The target is ribulose-phosphate 3-epimerase from Bacillota.

Target sequence: MQNYIIPSLASANQLCLGTEAELVEQKGYSELHLDIEDGNFIHNITFGERTLLSLRNVSPLHFNVHLMVTEPVAYLPLLKKLSPCSVFFHAESTQHIAEFLSLFEENNITVGLAFLPFTALNNYAYLIQRCHSILLMTSEPDGKNQCFIDTMVDKIKKASQDFPQQAIWTDGGISFNRAKTLLSAGVKKVVIGRDFFSNL

Starting minibinder sequence: SQAEEDLRELRELIRRNPDNPEIQYYIAFYTGEDPLKYKEAIEDDEDSRRFVELMIRLRREYRRRGLPVAEIFA

The two are predicted to dock like this:
Amino acid sequence: MQNYIIPSLASANQLCLGTEAELVEQKGYSELHLDIEDGNFIHNITFGERTLLSLRNVSPLHFNVHLMVTEPVAYLPLLKKLSPCSVFFHAESTQHIAEFLSLFEENNITVGLAFLPFTALNNYAYLIQRCHSILLMTSEPDGKNQCFIDTMVDKIKKASQDFPQQAIWTDGGISFNRAKTLLSAGVKKVVIGRDFFSNL
Amino acid sequence: SQAEEDLRELRELIRRNPDNPEIQYYIAFYTGEDPLKYKEAIEDDEDSRRFVELMIRLRREYRRRGLPVAEIFA
């Protein structure tokens, strides 16, 4: 059951990310969720390139990079240096989703689509079916106290029925208790930040 | 020394776990091989947890001494 939890380093002590990653590793987790926020798609800025490269040099964990940015393909050179890694970019960030999926795939980077809470999935079905996984946000990414949006459970159940070949990830305002409910709804991976690191 | 004891125990864990995917993932990562071929098989087990504990201590010691971490596996 712990293998379904992906700790979000954005909620860790930002002054000692290397130590925080070692603690995640010591607790038996194999993957980190790393939000990149560019101040444009989301009114917040998180990790810079040097920070992530330094983290790669000291952590053997797999990196799952969540691009909350207006130009996802600008990050391709960084992602190649962060291997082993996977990436989610937001469907709302571009009209060139198919092109960007192909570009990441051609560069051997596992890629999936992420969706904001308000974004309906129906019109993206043909693009979702190209992905191994999708990420459904369950809180508003507004840089405040992110609270889980209860109606997202229905969206997740619908997505699980509509996209049975895709692994569904969820991210936003999720406690350890909530994560169990999300597994029952068809979620395969749960991103947990504040609740993970407050109990680390 | 503690580092010498840790290294001996780590080597024994490697020897008795030739097919453990988490242990093989770490060895590949630090020796410049492709660790991703082991990623999907990684499972939580007692030997993997002990291996990680020893690796954390040994990595810190090798970095303190200015030695490449890959030399743990030499």
């Amino acid at each position: 059951m712990q293998n379904y939890i992906i700790p979000s380093l954005a909620s860790a002590n930002q002054l000692c990310l290397g130590t925080e990653a070692e603690l995640v590793e010591q607790k038996g987790y194999s993957e980190l969720h790393l939000d990149i926020e560019d101040g444009n798609f989301i009114h917040n800025i998180t990790f810079g390139e040097r920070t992530l490269l330094s983290l790669r040099n000291v952590s053997p964990l797999h990196f799952n990079v969540h691009l909350m940015v207006t130009e996802p393909v600008a990050y391709l050179p960084l992602l190649k240096k962060l291997s082993p890694c996977s990436v989610f970019f937001h469907a709302e960030s571009t009209q060139h989703i198919a092109e960007f999926l192909s570009l990441f795939e051609e560069n051997n980077i596992t890629v999936g689509l992420a969706f904001l809470p308000f974004t309906a999935l129906n019109n993206y079905a043909y693009l979702i079916q190209r992905c191994h996984s999708i990420l459904l946000m369950t809180s508003e990414p507004d840089g405040k106290n992110q609270c889980f949006i209860d109606t997202m459970v229905d969206k997740i159940k619908k997505a699980s029925q509509d996209f049975p070949q895709q692994a569904i990830w969820t991210d936003g305002g999720i406690s350890f208790n909530r994560a169990k409910t999300l597994l029952s709804a068809g979620v395969k991976k749960v991103v947990i930040g504040r609740d993970f690191f407050s109990n680390l | 020394s503690q580092a010498e004891e840790d290294l001996r125990e780590l080597r024994e864990l490697i020897r008795r776990n030739p097919d453990n995917p988490e242990i093989q993932y770490y060895i590949a990562f630090y020796t410049g091989e492709d660790p991703l071929k082991y990623k999907e098989a990684i499972e939580d087990d007692e030997d993997s947890r002990r291996f990680v504990e020893l690796m954390i201590r040994l990595r810190r010691e090798y970095r303190r001494r200015g030695l490449p971490v890959a030399e743990i596996f030499a």

Every structure and outcome here is a computed prediction, with no laboratory measurement behind it.

## Tyr26Leu

Is the Tyr26Leu variant predicted to be a poorer binder than the starting design? Yes, a much poorer one. Tyr26, in the binder's second helix, hydrogen-bonds to target Glu25 and rests against both Glu25 and Pro60. With leucine, no reliable binding arrangement emerges, probably because the shorter side chain has neither the hydroxyl nor the flat ring. The starting design remains the current lead.

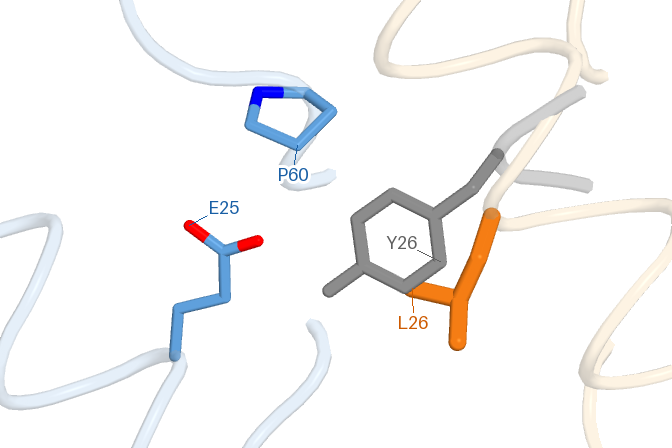
Tyr26Leu is overlaid on the starting pose, with the old side chain in gray, the new one in orange, and target Glu25 and Pro60 in blue. The close-ups each come from a single predicted structure, whose polar contacts are dashed; some don't hold up in repeat predictions, and the text doesn't count them.

## Arg59Leu

In what direction, if any, would Arg59Leu move predicted binding? Downward. Arg59, in the binder's fourth helix, forms salt bridges with target Glu22 and Glu25. Leucine has no charge to offer these acidic residues, which may be why the variant cannot be placed on the target with any certainty. Arginine stays.

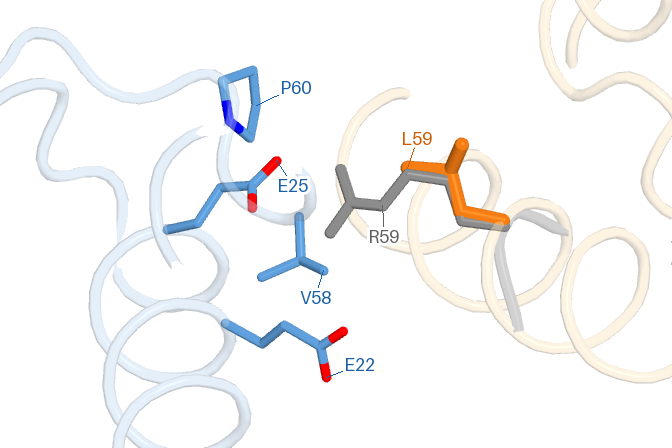
Arg59Leu is overlaid on the starting pose beside target Glu22, Glu25, Val58 and Pro60.

## Phe29Ser

Is modelled binding better after Phe29Ser, or not? Not better; it is far worse. From the binder's second helix, Phe29 lies against target Arg56, Ser59, Pro60 and Pro84. The serine variant has no dependable fit, suggesting that a small polar group cannot replace the broad hydrophobic ring. The mutation is dropped.

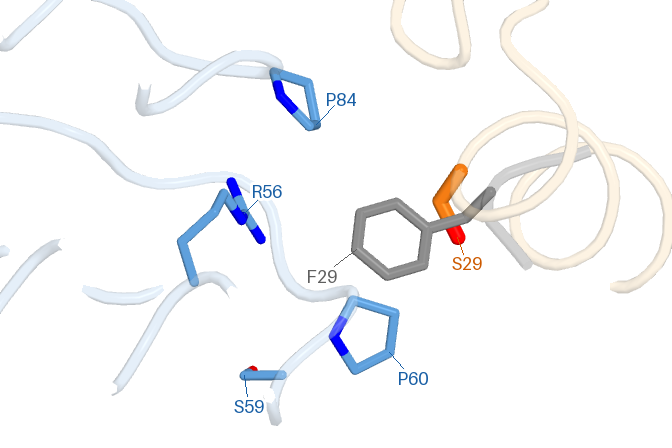
Phe29Ser is shown with target Arg56, Ser59, Pro60 and Pro84.

## Asp44Val

What does Asp44Val do to the binder's predicted affinity? It lowers it sharply. Asp44 sits in a binder loop and has no consistent contact with the target, yet valine leaves the binder's placement uncertain. The contacts do not explain this, though the loop may need a shape that aspartate adopts more readily. Aspartate is retained.

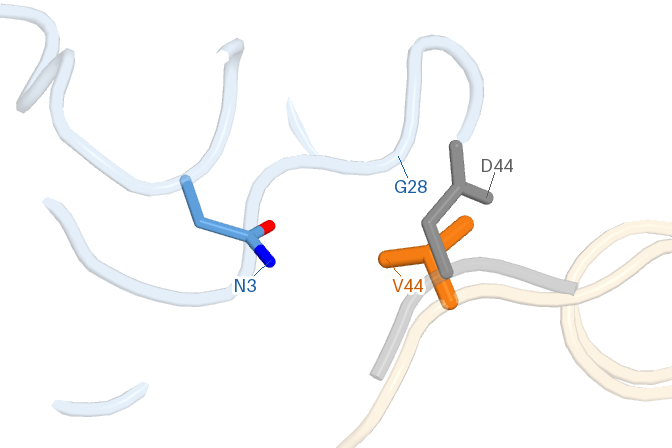
Asp44Val is overlaid on the starting pose near target Asn3 and Gly28.

## Glu33Arg

Could Glu33Arg weaken the interaction with the target? That is unlikely; it is predicted to strengthen it greatly. Neither residue at this binder loop position touches the target consistently, so direct contacts cannot account for the gain. Reversing the charge might improve longer-range attraction to the target's acidic residues. This variant becomes the current lead.

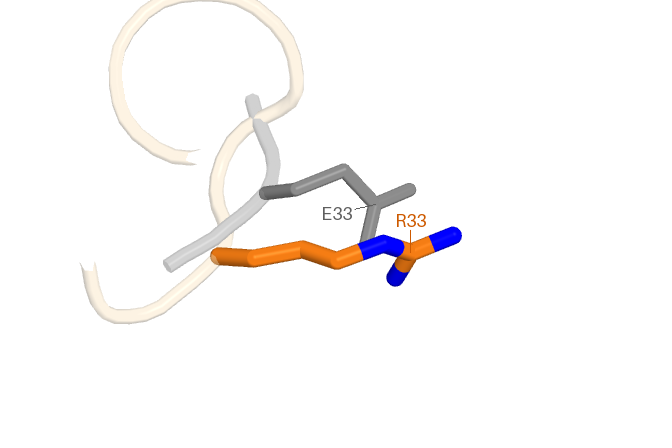
Glu33Arg is shown with no target residue near enough to draw.

## Lys39Phe

Is the Lys39Phe variant expected to bind more poorly than the current lead? Yes, far more poorly. In the lead, Lys39 of the third helix forms a salt bridge with target Glu31 and leans on His62. With phenylalanine the binder shifts, and the new residue meets target Leu76, Lys80, Leu103 and Asn107, with a backbone hydrogen bond to Lys80.

Binder Tyr25 also loses its hydrogen bond to the target's His62 backbone, while binder Asp44 and Ile56 part from target Met1 and Glu22, respectively. The lysine's charge pairing plausibly helps hold the binder in position, and lysine stays.

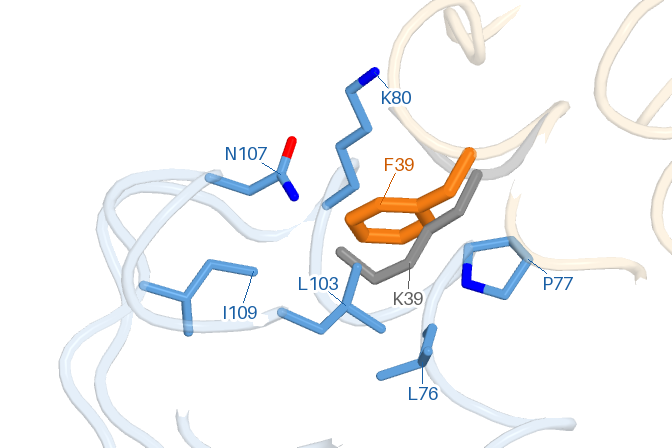
Lys39Phe is shown with the earlier binder overlaid on the new pose, near target Leu76, Pro77, Lys80, Leu103, Asn107 and Ile109.

## Arg59Thr

Which way, if at all, would Arg59Thr move computed binding? Steeply downward. Threonine is short and neutral, unable to reproduce the salt bridges to target Glu22 and Glu25, and no trustworthy complex results. As with leucine, the missing positive charge is a likely cause. The current lead is unchanged.

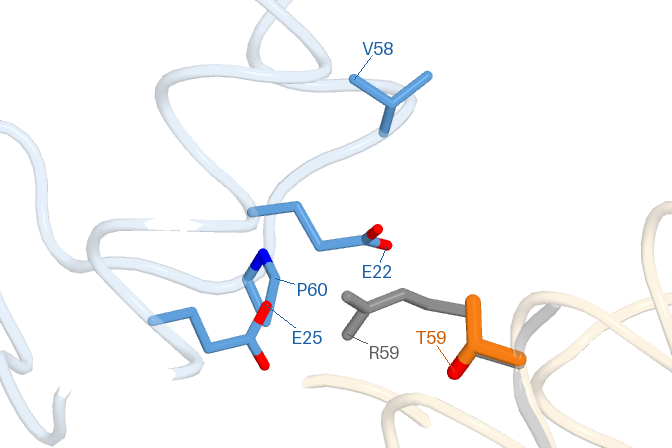
Arg59Thr is overlaid on the lead's pose beside target Glu22, Glu25, Val58 and Pro60.

## Arg63Tyr

Is predicted binding better after Arg63Tyr, or not? No, it is much worse. Arg63, in the binder's fourth helix, lies along target Val58 and hydrogen-bonds to its backbone. The tyrosine variant finds no well-defined position, perhaps because a rigid ring cannot reach that backbone as flexible arginine does. Arg63 is kept.

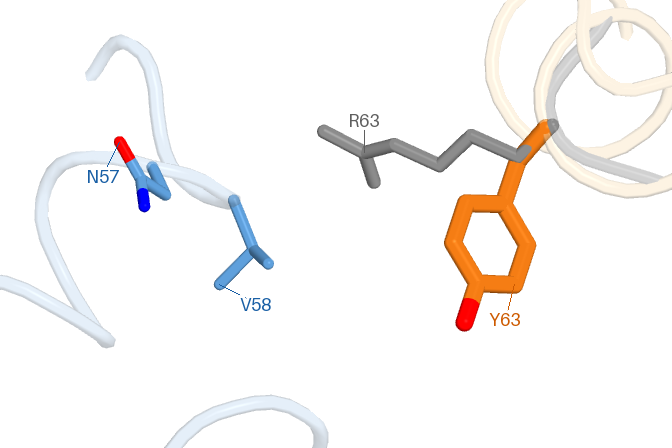
Arg63Tyr is overlaid on the lead's pose beside target Asn57 and Val58.

## Leu36Gln

What does Leu36Gln do to modelled affinity? It raises it. Leu36, in the binder's third helix, touches target His62 and Pro84. Glutamine gives up Pro84 but stays against His62 and adds a hydrogen bond to it, so this spot appears to suit a polar side chain. The mutation joins Glu33Arg in the current lead.

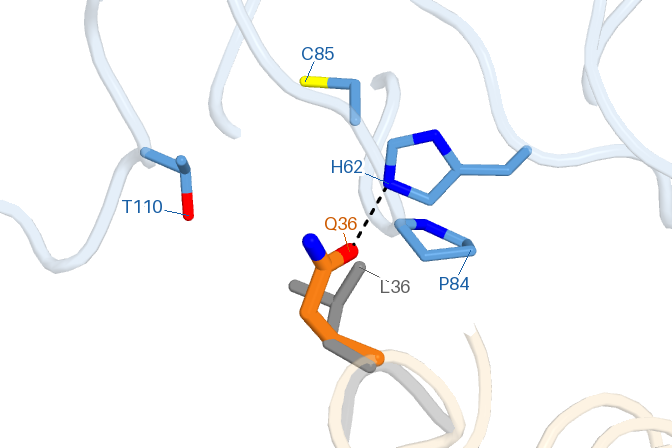
Leu36Gln is shown with target His62, Pro84, Cys85 and Thr110.

## Glu22Arg

Could Glu22Arg in the binder weaken the interaction? Probably not; it is expected to strengthen it. The original glutamate, in the second helix, makes no lasting target contact, whereas arginine hydrogen-bonds to the backbone of target Gly28.

Elsewhere, binder Gln36 gains a hydrogen bond to target Thr110, and binder Glu40 gains a salt bridge with target Lys189 while also approaching the like-charged target Glu31. The new attractions seem to outweigh that possible repulsion. Arg22 is carried forward in the current lead.

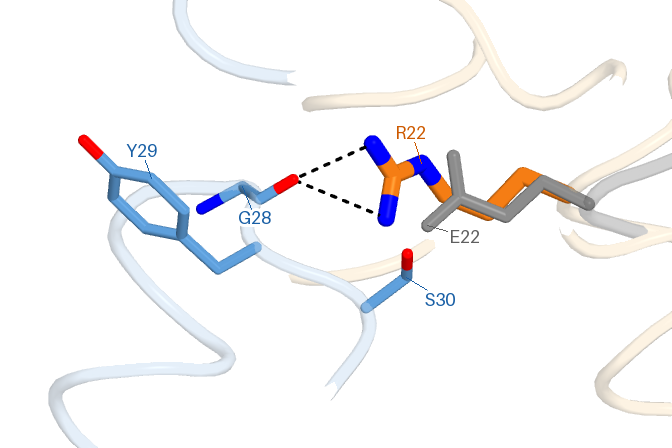
Binder mutation Glu22Arg is shown with target Gly28, Tyr29 and Ser30.

## Arg22Tyr

Is the Arg22Tyr variant a poorer binder than the current lead? Yes, it is predicted to be poorer. Tyrosine still hydrogen-bonds to the backbone of target Gly28, so that bond alone does not explain arginine's advantage. Binder Gln36 loses its bond to target Thr110, and binder Glu40 no longer sits close to target Glu31. The lost bond or the lost positive charge may matter more than the eased repulsion. Arg22 stays.

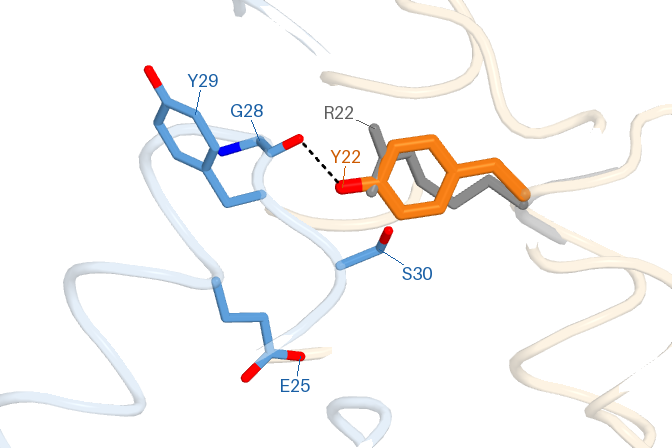
Arg22Tyr is shown with target Glu25, Gly28, Tyr29 and Ser30.

## Ile56Arg

In what direction, if any, would Ile56Arg shift predicted binding? Downward. Ile56, in the binder's fourth helix, nestles against Glu22, Glu25 and Gln26 of a target helix. Arginine keeps those neighbors and adds a salt bridge with target Glu22, so the contacts give no clear reason for the decline. Isoleucine's compact shape may simply fit better, and it is retained.

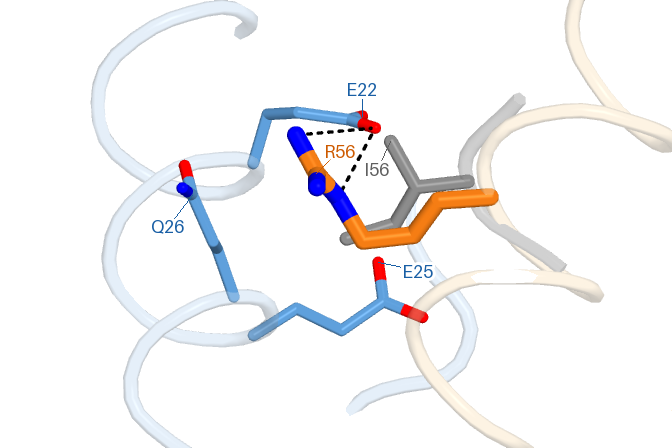
Ile56Arg is shown with target Glu22, Glu25 and Gln26.

## Ile56His

Is computed binding better after Ile56His, or not? It is far worse. Where isoleucine fits against target Glu22, Glu25 and Gln26, histidine yields no convincing bound arrangement. A flat, polar ring is presumably a poor substitute for a branched hydrocarbon here. The current lead stands.

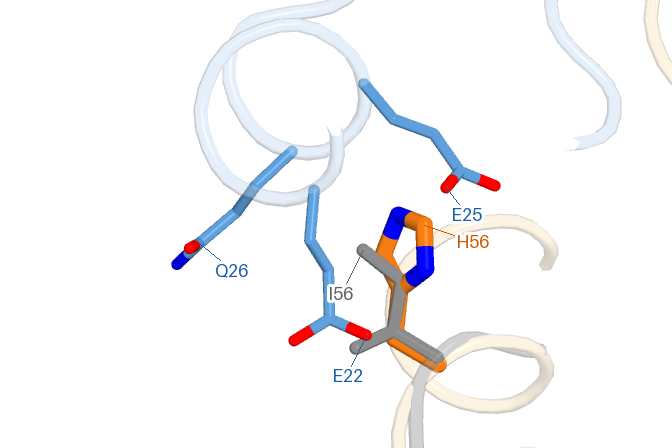
Ile56His is overlaid on the lead's pose beside target Glu22, Glu25 and Gln26.

## Gln36Arg

What does Gln36Arg do to predicted affinity? Nothing meaningful; it holds about steady. Glutamine touches target His62 and hydrogen-bonds to both His62 and Thr110. Arginine instead rests on target Pro84 and bonds to the side chain and backbone of Asn108. One set of polar contacts apparently compensates for the other, and the current lead keeps glutamine.

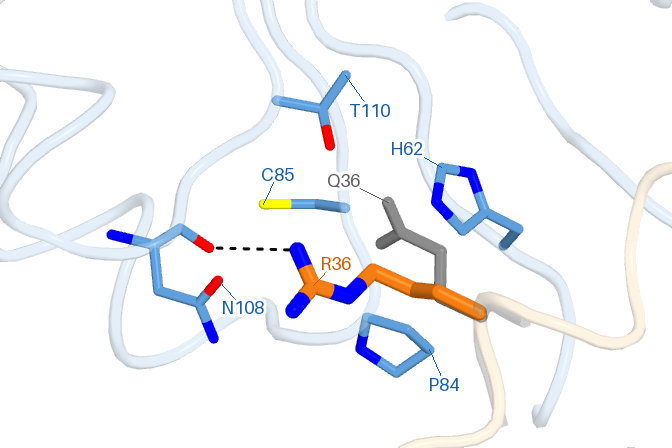
Gln36Arg is shown with target His62, Pro84, Cys85, Asn108 and Thr110.

## Ile56Leu

Could Ile56Leu weaken the interaction with the target? Yes, and the predicted loss is large. Leucine still meets target Glu25 and Gln26 but loses touch with Glu22, and binder Gln36 loses its hydrogen bond to target Thr110. Since leucine differs from isoleucine only in its branching, exact shape seems to matter beyond hydrophobicity. Ile56 remains.

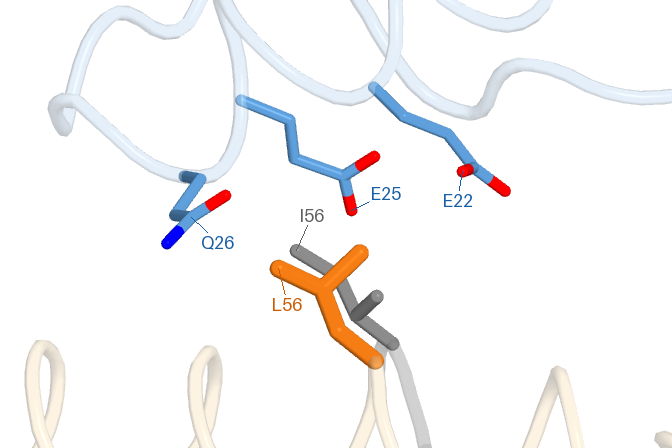
Ile56Leu is shown with target Glu22, Glu25 and Gln26.

## Arg59Trp

Is the Arg59Trp variant modelled as a poorer binder than the current lead? Yes, by a wide margin. Tryptophan cannot form arginine's salt bridges with target Glu22 and Glu25, and the variant's position on the target is unresolved. Taken with leucine and threonine, this suggests that neutral side chains, small or large, cannot stand in for a long, positive one. The mutation is discarded.

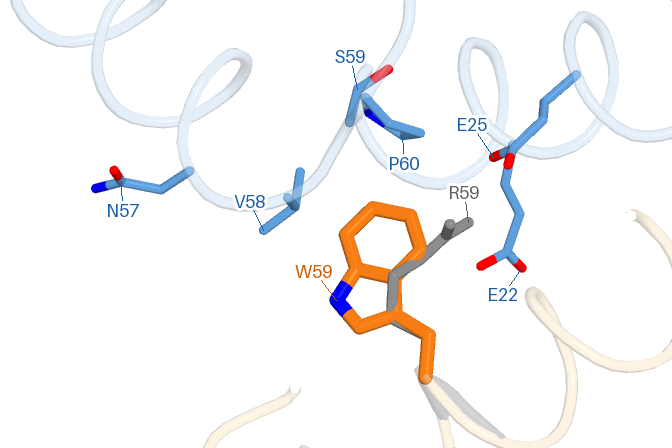
Arg59Trp is overlaid on the lead's pose beside target Glu22, Glu25, Asn57, Val58, Ser59 and Pro60.

## What does this target want from a binder?

The best design carries Glu22Arg, Glu33Arg and Leu36Gln, and is predicted to bind far better than the starting design, with a confidently modelled interface.

Its sequence is: SQAEEDLRELRELIRRNPDNPRIQYYIAFYTGRDPQKYKEAIEDDEDSRRFVELMIRLRREYRRRGLPVAEIFA

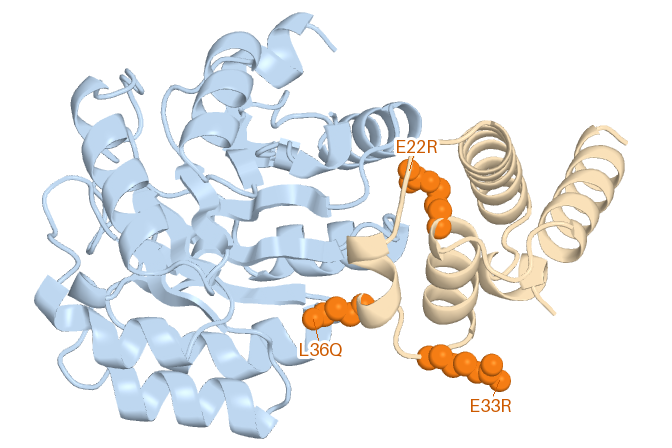
The final complex has the target in pale blue, the binder in pale orange, and the mutated side chains Arg22, Arg33 and Gln36 as orange spheres.

The predictions favor positive charge and a precise fit opposite the target's acidic helix. Binder Arg59 pairs with target Glu22 and Glu25, while binder Ile56 fits against the same helix better than any replacement tried. Nearby, binder Arg63 reaches the backbone of target Val58. Around target Pro60, aromatic side chains are favored: binder Phe29 covers that residue and its neighbors, and binder Tyr26 adds a hydrogen bond to target Glu25.

Along the target's strands, the predictions favor binder Lys39 opposite Glu31, and a hydrogen-bonding side chain at binder position 36, where glutamine and arginine do about equally well. Arginine is also preferred to glutamate at binder position 22, which reaches the target's Gly28 backbone, and at position 33, despite its lack of steady contact. Binder Tyr25, Tyr30, Pro35, Glu40, Val52 and Arg60 contact the target too, but their importance is untested.

The changes to avoid, by these predictions, are neutral replacements for binder Arg22, Lys39, Arg59 or Arg63, removal of the rings at positions 26 and 29, and valine in place of the loop's Asp44. At position 56, even an extra salt bridge or a seemingly conservative leucine comes with weaker predicted binding.